# Antibody variants against a DUF551 domain-containing protein

The target was a DUF551 domain-containing protein from Alphaproteobacteria: MDRYPIATAPKDGLAIIVSHPDVGAFVMCWNPTATNHLFAPGQTGMWEAPDRSMTWKEGEDGPTEWSHLPA

The starting antibody Fv, with heavy (H:) and light (L:) chains each numbered sequentially, was: VH: QVQLVQSGAEVKKPGSSVKVSCKASGYGFSAHPISWVRQAPGQGLEWMGRIDPGDGDTNYAQKFQGRVTITADKSTSTAYMELSSLRSEDTAVYYCAREFEPFDRWGLTLYWGQGTTVTVSS VL: QSVLTQPPSASGTPGQRVTISCSGSSSNIGGNGVNWYQQLPGTAPKLLIYDNRKRLRGVPDRFSGSKSGTSASLAISGLQSEDEADYYCAAVDDSLDTVVFGGGIKLTVL

Modelled complex:
């Protein structure tokens, strides 16, 4: 499975795999209006699970790589 | 890589205070809260409190309210925990831990310091 | 006194499955994700599982977490000698506005 830098990830709502070396990998899509006032104050737009059960902010603790979902 | 390096072991008398340092590296210090957790010999983990180094906001467990002060020095990327009016029951290993807060859940600690042993004896 | 209740000890033999429980309330486990920590002697705690069942990178899939109501469980299948450690559950408590831990459970591998 090819992995790509997170900076190249599609932010069009496509479900992809995003990952961080210390945490692991999750299926998420970009939600341009998502916010988290406690953990990402002032940030609009985050990775979000398709069922909207969790978000993952950009930055130092954010995903560093992405890959396509398996066919 | 995230590192938390704590100050060395302390031996203290009852009634005194101890101040433990936690020097952070490998990340933007002001952007991530630090928690303090202690563990008495043969006992479990006990959450003491946390600080947001960005604005200095603190949150303390009720048990320690009035005795604990958690501070942060942005210029040295160092957090401090000071515990006053020490008793023998405060003998413990004290850990700092950086919160990992990318999700919509707080209180998750992934990165831990090595621990600082504080012994309170008369 | 820990806010979350765990049994003080558990044991198993290599290859067996052991289940470690953690009891809380609606203000903590009932409304918030449960994290599980492993602590080997003389070391800092290590996060294994967060948000009830999500394993961190490098944690074997023989470790699994679950939650039902105000109780949580950590199951370890295929028990190995290196699994001998203390295990703690943790969650945010909304009424206390703190993190609460279980009292810890000493797992012995016989």
């Amino acid at each position: 499975m090819d992995r790509y830098p997170i900076a190249t990830a599609p932010k069009d709502g496509l479900a992809i795999i995003v990952s961080h070396p210390d945490v692991g990998a999750f299926v998420m899509c970009w939600n341009p209006t998502a916010t988290n006032h406690l953990f990402a104050p002032g940030q609009t737009g985050m990775w979000e699970a398709p069922d909207r059960s969790m978000t993952w902010k950009e930055g130092e603790d954010g995903p560093t790589e992405w890959s396509h979902l398996p066919a | 890589q995230v590192q938390l390096v704590q100050s060395g072991a302390e031996v203290k008398k009852p009634g005194s205070s101890v101040k433990v340092s936690c020097k952070a590296s490998g990340y933007g210090f002001s952007a991530h809260p630090i928690s303090w957790v202690r563990q008495a010999p043969g006992q479990g983990l006990e959450w003491m409190g946390r600080i947001d180094p960005g604005d200095g906001d603190t949150n303390y467990a009720q048990k320690f309210q009035g005795r604990v002060t958690i501070t942060a020095d942005k210029s040295t990327s160092t957090a401090y925990m000071e515990l006053s009016s020490l008793r023998s029951e405060d003998t413990a290993v004290y850990y700092c831990a950086r919160e990992f807060e990318p999700f919509d859940r707080w209180g998750l600690t992934l990165y831990w310091g090595q621990g600082t042993t504080v012994t309170v004896s008369s | 006194q820990s806010v979350l209740t765990q049994p003080p000890s558990a044991s198993g033999t290599p290859g067996q499955r052991v289940t470690i429980s953690c009891s809380g309330s609606s203000s903590n486990i009932g409304g918030n994700g449960v994290n599980w920590y492993q602590q080997l002697p003389g070391t800092a705690p290590k996060l294994l599982i967060y948000d009830n069942r999500k394993r961190l990178r490098g944690v074997p899939d023989r470790f699994s977490g679950s939650k039902s109501g105000t109780s949580a469980s950590l199951a370890i299948s295929g028990l190995q000698s290196e699994d001998e450690a203390d295990y703690y559950c943790a969650a945010v408590d909304d009424s206390l506005d703190t993190v609460v831990f279980g009292g810890g459970i000493k797992l012995t591998v016989l």

Every structure and outcome here was computed rather than measured, with each effect judged by a score for the predicted interface.

## CDR-L2 and CDR-H1

The first round tested L:K54N in CDR-L2, which scored about level with the starting design. A long, positively charged side chain gave way to a short, neutral amide. Neither antibody could be placed reliably on the target, so there were no contacts to compare, and the start remained the best design so far.

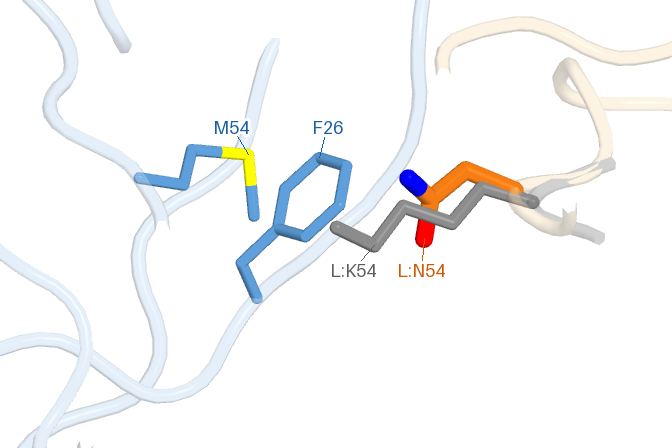
L:K54N is shown near target F26 and M54, with the old side chain in gray, the new one in orange and target residues in blue. The close-ups each come from a single predicted structure, whose polar contacts are dashed; only those that persist from model to model count as bonds in the text.

In round 2, H:G28T in CDR-H1 left the score essentially unchanged. Unlike glycine, threonine has a hydroxyl group, and H:T28 formed hydrogen bonds to target E60 through both its side chain and its backbone. These contacts brought no clear advantage, and the start was retained.

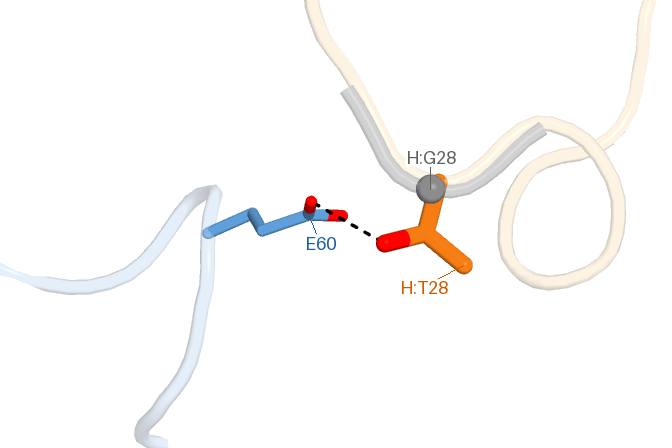
H:G28T is shown beside target E60.

L:L56Q, in CDR-L2, was inferior by the score in round 3 and was dropped. A polar amide replaced a hydrophobic side chain, which might have cost some nonpolar packing, but the binding position was too uncertain to confirm this.

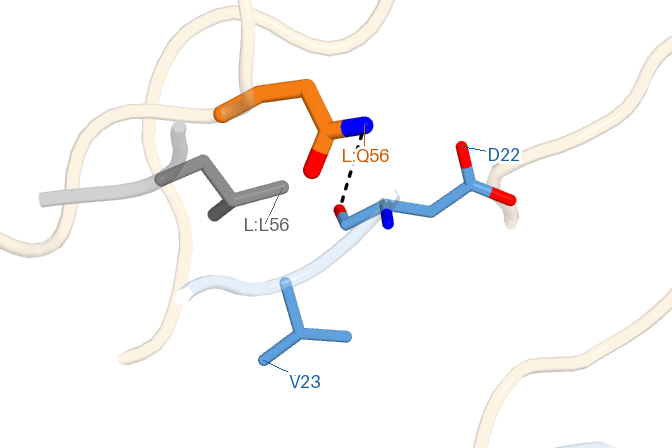
L:L56Q is shown with target D22 and V23.

## The heavy-chain loops and their light-chain neighbors

Round 4 made H:W106V in CDR-H3, and the score rated it inferior to the start. Valine is hydrophobic but has far less reach and surface than tryptophan. Size may therefore have mattered, although neither model gave dependable contacts.

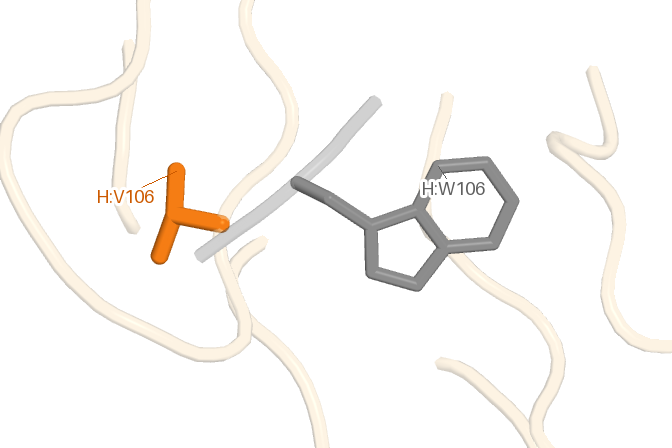
H:W106V is shown with the old binder laid onto the new pose and no target residue close enough to draw.

With H:H32Y in CDR-H1, round 5 gave a variant that was inferior by the score. Tyrosine kept an aromatic ring but lengthened the side chain and changed its hydrogen-bonding groups. The antibody's placement remained unresolved, leaving the cause open.

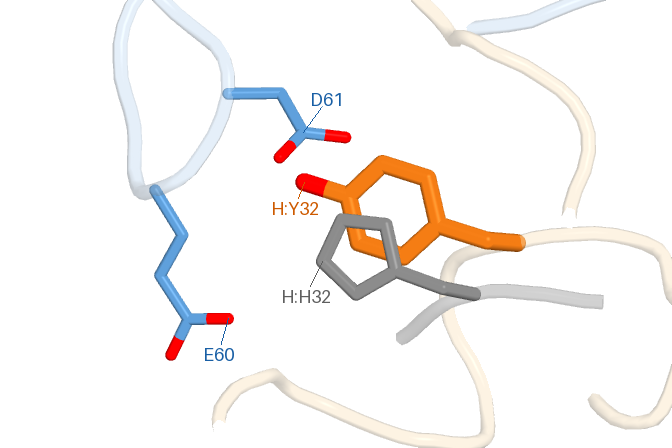
H:H32Y is shown near target E60 and D61.

Round 6 combined H:Y27R in CDR-H1, H:W106Y in CDR-H3 and L:L56K in CDR-L2, and the set was inferior to the start by the score. It added two positive charges and shrank an aromatic side chain. With three simultaneous changes and no trustworthy geometry, the loss could not be assigned to any one.

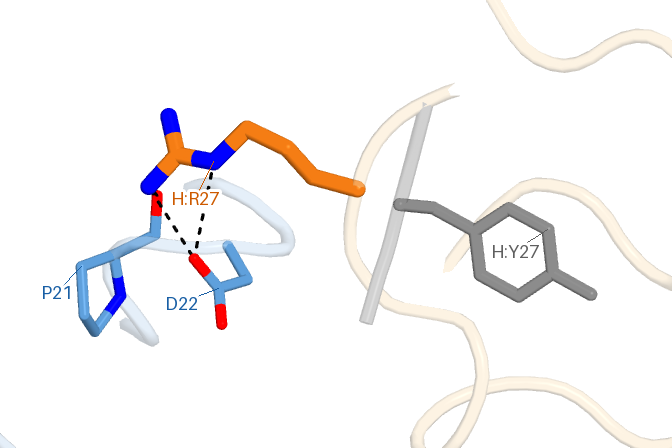
H:Y27R is shown near target P21 and D22, with the old binder laid onto the new pose.

In round 7, the CDR-H3 substitutions H:E101S, H:P102I and H:L110I together scored on a par with the start. The backbone of H:S101 hydrogen-bonded to target D61, H:I102 lay against target F26 and W56, and H:I110 only grazed target D22 and V23. Isoleucine is chemically suited to such aromatic neighbors, but the set offered no net gain and was not kept.

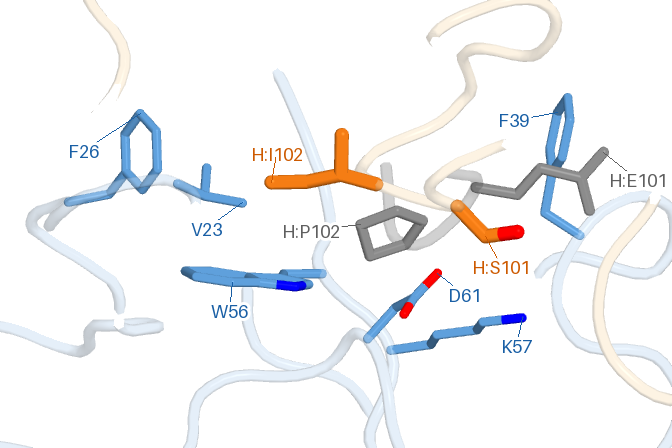
H:P102I and H:E101S are shown among target V23, F26, F39, W56, K57 and D61.

H:R105L, also in CDR-H3, made little difference to the score in round 8. The leucine removed a positive charge and made only glancing contact with target F39, perhaps too little for its hydrophobic surface to count. The arginine stayed.

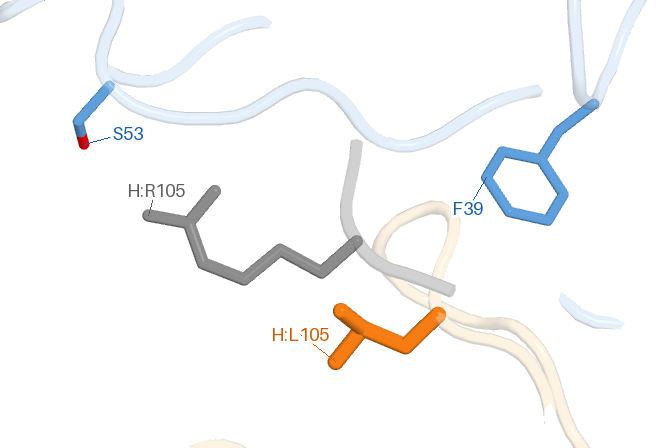
H:R105L is shown with target F39 and S53.

Round 9 brought H:E101K, H:D104E and H:Y111F into CDR-H3, with an inferior result by the score. These substitutions reversed a charge, lengthened an acidic side chain and removed a hydroxyl, respectively. No reliable model of the complex emerged to separate their effects, and the start was still the best design so far.

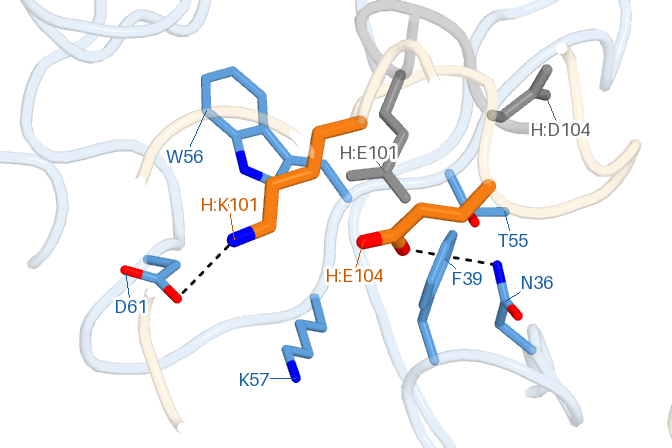
H:E101K and H:D104E are shown near target N36, F39, T55, W56, K57 and D61, with the old binder laid onto the new pose.

Round 10 joined H:G28T and L:K54N with the framework substitution L:Y50V. By the score this combination was superior, and it became the best design so far. Where the start had lacked a defined placement, H:T28 now made side-chain and backbone hydrogen bonds to target E60, and L:N54 rested against target F26. L:V50 had no consistent contact with the target.

Since H:G28T and L:K54N had each been neutral alone, the gain could have come from an indirect effect of L:Y50V or from cooperation among the changes. L:Y50V was never tested alone, and all three were carried forward.

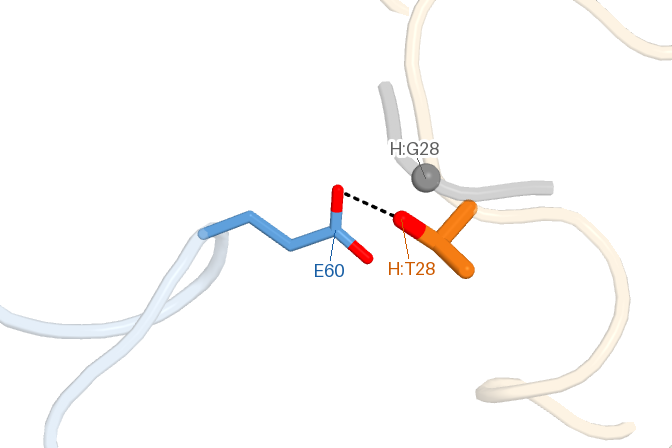
H:G28T is shown next to target E60.

## Ring side chains facing the target's loops

In round 11, H:H32S proved inferior by the score to the new best design so far. The histidine had hydrogen-bonded to target E60 and D61 and packed against the latter, whereas serine held no lasting contact. H:F103 also lost its packing with target F26. Serine was probably too short to reach the acidic pair. As tyrosine had also fared worse in round 5, the position seemed to favor histidine's particular size and ring nitrogens.

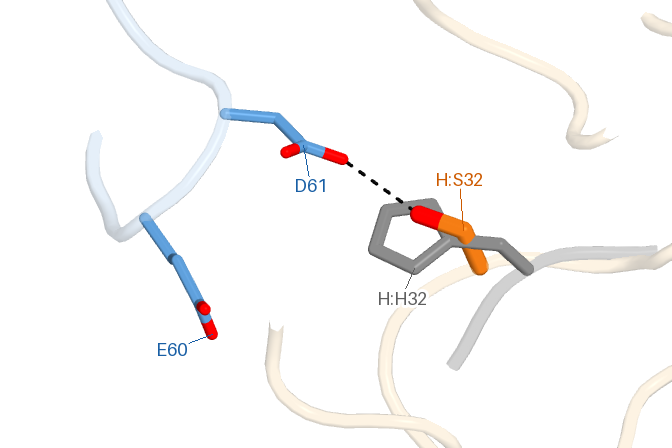
H:H32S is shown with target E60 and D61.

Round 12 tested H:Y111S in CDR-H3, which the score also judged inferior. Tyrosine had both packed against target D22 and hydrogen-bonded to it, and serine did neither. Elsewhere H:F103 gained a backbone-to-backbone hydrogen bond with target T55, while H:W106 lost its contact with target L38. A hydroxyl alone apparently did not suffice without the ring to carry it to the target, so tyrosine was retained.

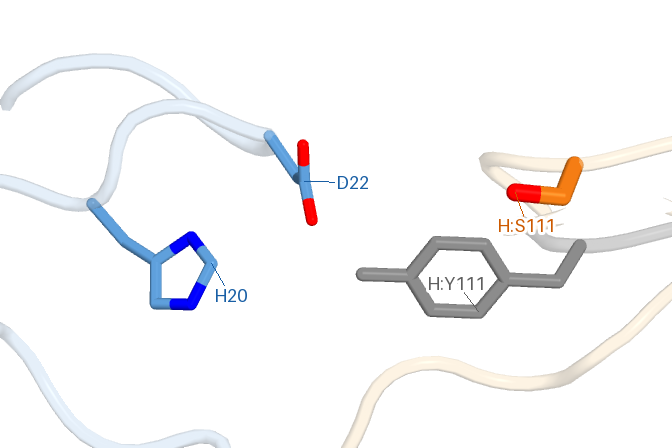
H:Y111S is shown beside target H20 and D22.

The variant of round 13, H:W106S, was inferior by the score and was discarded. Tryptophan had lain against target L38, but serine found no stable partner. Although H:P102 gained packing with target D61, H:H32 lost its own packing there. The hydrogen bonds from H:E101 to the backbone of target K57 and between the backbones of H:P102 and target T55 also disappeared. Together with the valine result, this suggested that the large ring both reached a hydrophobic patch and helped to position CDR-H3.

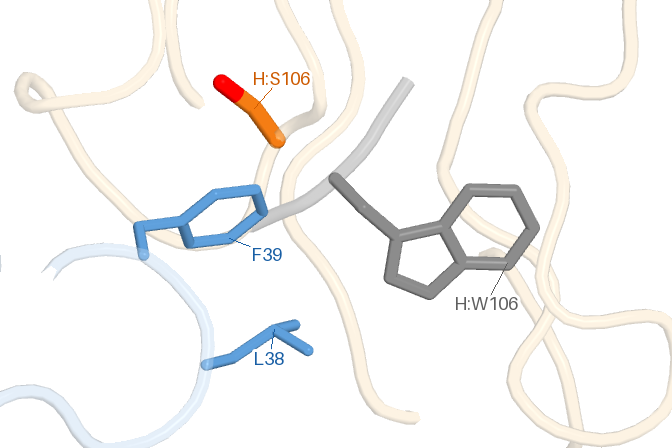
H:W106S is shown near target L38 and F39.

## The middle of CDR-H3

Round 14 introduced H:P102H, and the score stayed about where it was. Proline had packed against target M54 and W56 and shared a backbone hydrogen bond with target T55. Histidine instead touched target W56, K57 and D61 and hydrogen-bonded to the backbones of the last two.

Nearby, H:E101 gained a salt bridge with target K57, and H:D104 gained hydrogen bonds to target N36 and T55. However, H:E101 lost its packing with target F39 and its bond to the backbone of target K57, and H:W106 came away from target L38. The gains and losses plausibly canceled, and histidine was not adopted.

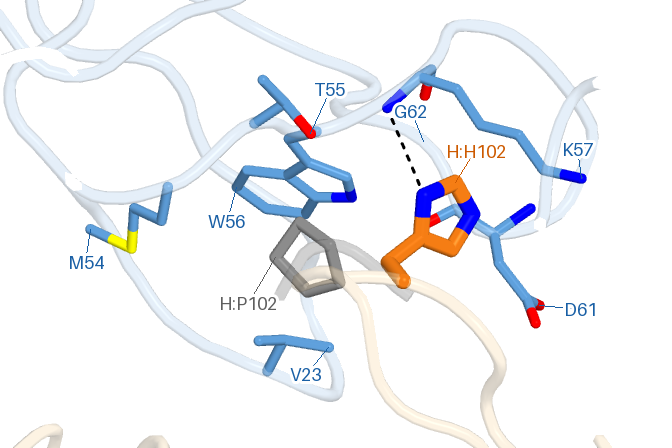
H:P102H is shown among target V23, M54, T55, W56, K57, D61 and G62.

At the same position, round 15 tried H:P102I, which was superior by the score and entered the best design so far. Of proline's contacts, isoleucine kept only the packing with target W56. H:E101 exchanged its hydrogen bond to the backbone of target K57 for a salt bridge with that residue, and H:H32 stopped packing against target D61.

A branched hydrophobic side chain may have fitted the aromatic surface better, or removing proline's ring may have let the loop settle. The salt bridge alone was an unlikely explanation, because it had also appeared with histidine. Isoleucine had been part of the neutral set in round 7, so its benefit probably depended on the surrounding sequence.

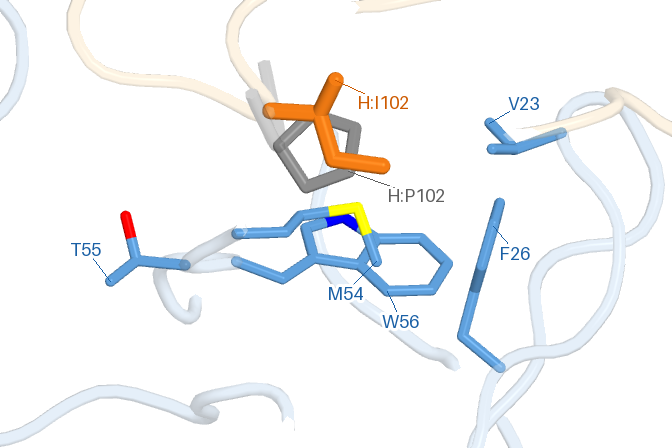
H:P102I is shown with target V23, F26, M54, T55 and W56.

## The flanks of CDR-H3 and neighboring CDR-H1

H:T109L followed in round 16, and the score ranked it superior, making this variant the best design so far. Neither threonine nor leucine at this CDR-H3 position touched the target consistently. Elsewhere, H:I102 gained packing with target F26, while H:L110 lost packing with target D22. Direct contacts did not explain the gain, though the larger, nonpolar leucine may have adjusted the loop from within the antibody.

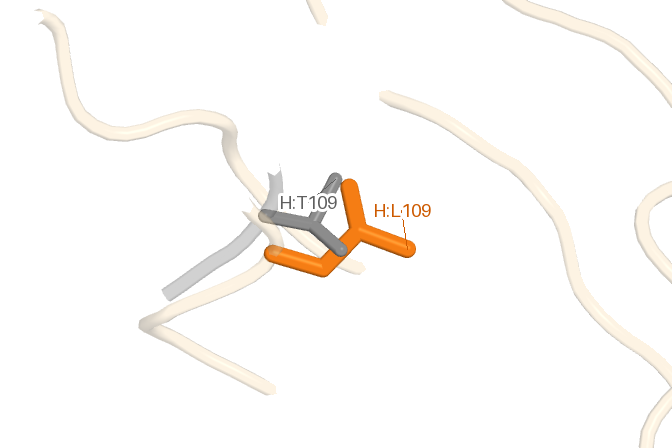
H:T109L is shown with no target residue near enough to be drawn.

In round 17, H:A31S in CDR-H1 was roughly equivalent by the score. The added hydroxyl found no regular partner on the target, and alanine had had none either. H:D104 gained packing with target T55 and a hydrogen bond to its backbone, without evident benefit, so alanine stayed.

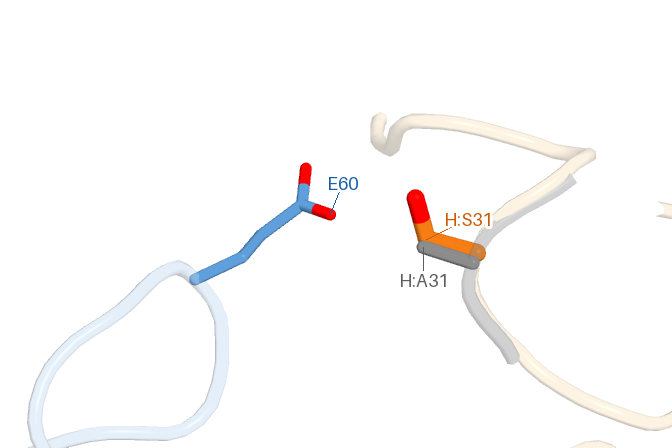
H:A31S is shown near target E60.

Round 18 made H:R98K at the base of CDR-H3, a substitution that was inferior by the score and was not kept. Both arginine and lysine formed a salt bridge with target D61, but in the lysine variant H:E101 no longer packed against that aspartate. Arginine's broad, flat guanidinium group may have organized this region in a way that positive charge alone could not.

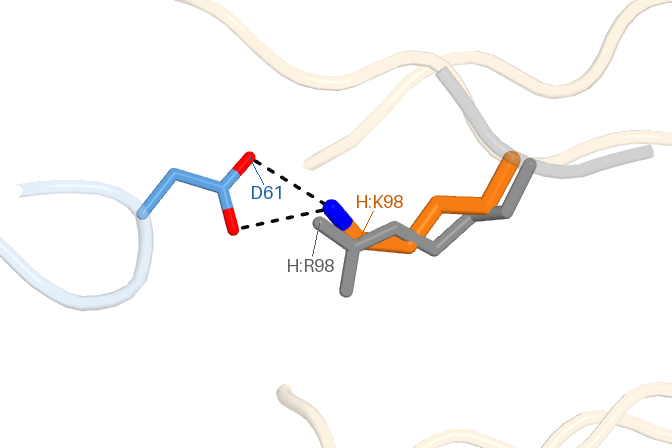
H:R98K is shown beside target D61.

## The interface as a whole

The best design overall came from round 16 and carried H:G28T, H:P102I, H:T109L, L:Y50V and L:K54N. It was far superior to the start by the score, and its interface was predicted with moderate confidence.

Its sequence was: VH: QVQLVQSGAEVKKPGSSVKVSCKASGYTFSAHPISWVRQAPGQGLEWMGRIDPGDGDTNYAQKFQGRVTITADKSTSTAYMELSSLRSEDTAVYYCAREFEIFDRWGLLLYWGQGTTVTVSS VL: QSVLTQPPSASGTPGQRVTISCSGSSSNIGGNGVNWYQQLPGTAPKLLIVDNRNRLRGVPDRFSGSKSGTSASLAISGLQSEDEADYYCAAVDDSLDTVVFGGGIKLTVL

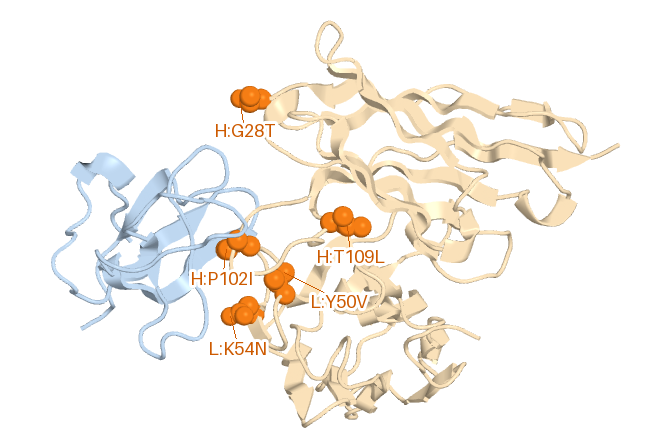
The final complex is shown with the target in pale blue, the binder in pale orange and the side chains that differ from the start as orange spheres.

The predictions favored hydrogen-bond donors of suitable reach opposite the target's acidic loops. H:T28 and H:H32 engaged target E60, H:H32 and the positively charged H:R98 engaged target D61, and H:Y111 met target D22. The binder's own acidic residues also had partners, with H:E101 forming a salt bridge to target K57 and H:D104 bonding to target N36 and T55, although H:E101 sat close to the like charge of target D61.

For the target's nonpolar surface, the favored design offered bulky hydrophobic side chains in CDR-H3. H:F100 lay against target H20, V23 and D61, H:I102 against target F26 and W56, H:F103 against target F26 and M54, and H:W106 against target L38. From the light chain, L:L56 covered target V23, while L:R57 packed against target P21 and V23 and bonded to their backbones. Away from direct contact, the predictions preferred H:L109, and they supported L:V50 as part of a set with H:T28 and L:N54.

The predictions argued against shrinking H:W106 or H:Y111, placing a polar side chain at L:L56, and exchanging H:H32 for serine or tyrosine. Even lysine in place of H:R98 was disfavored, suggesting that this target called for side chains matched in shape and reach as well as in charge.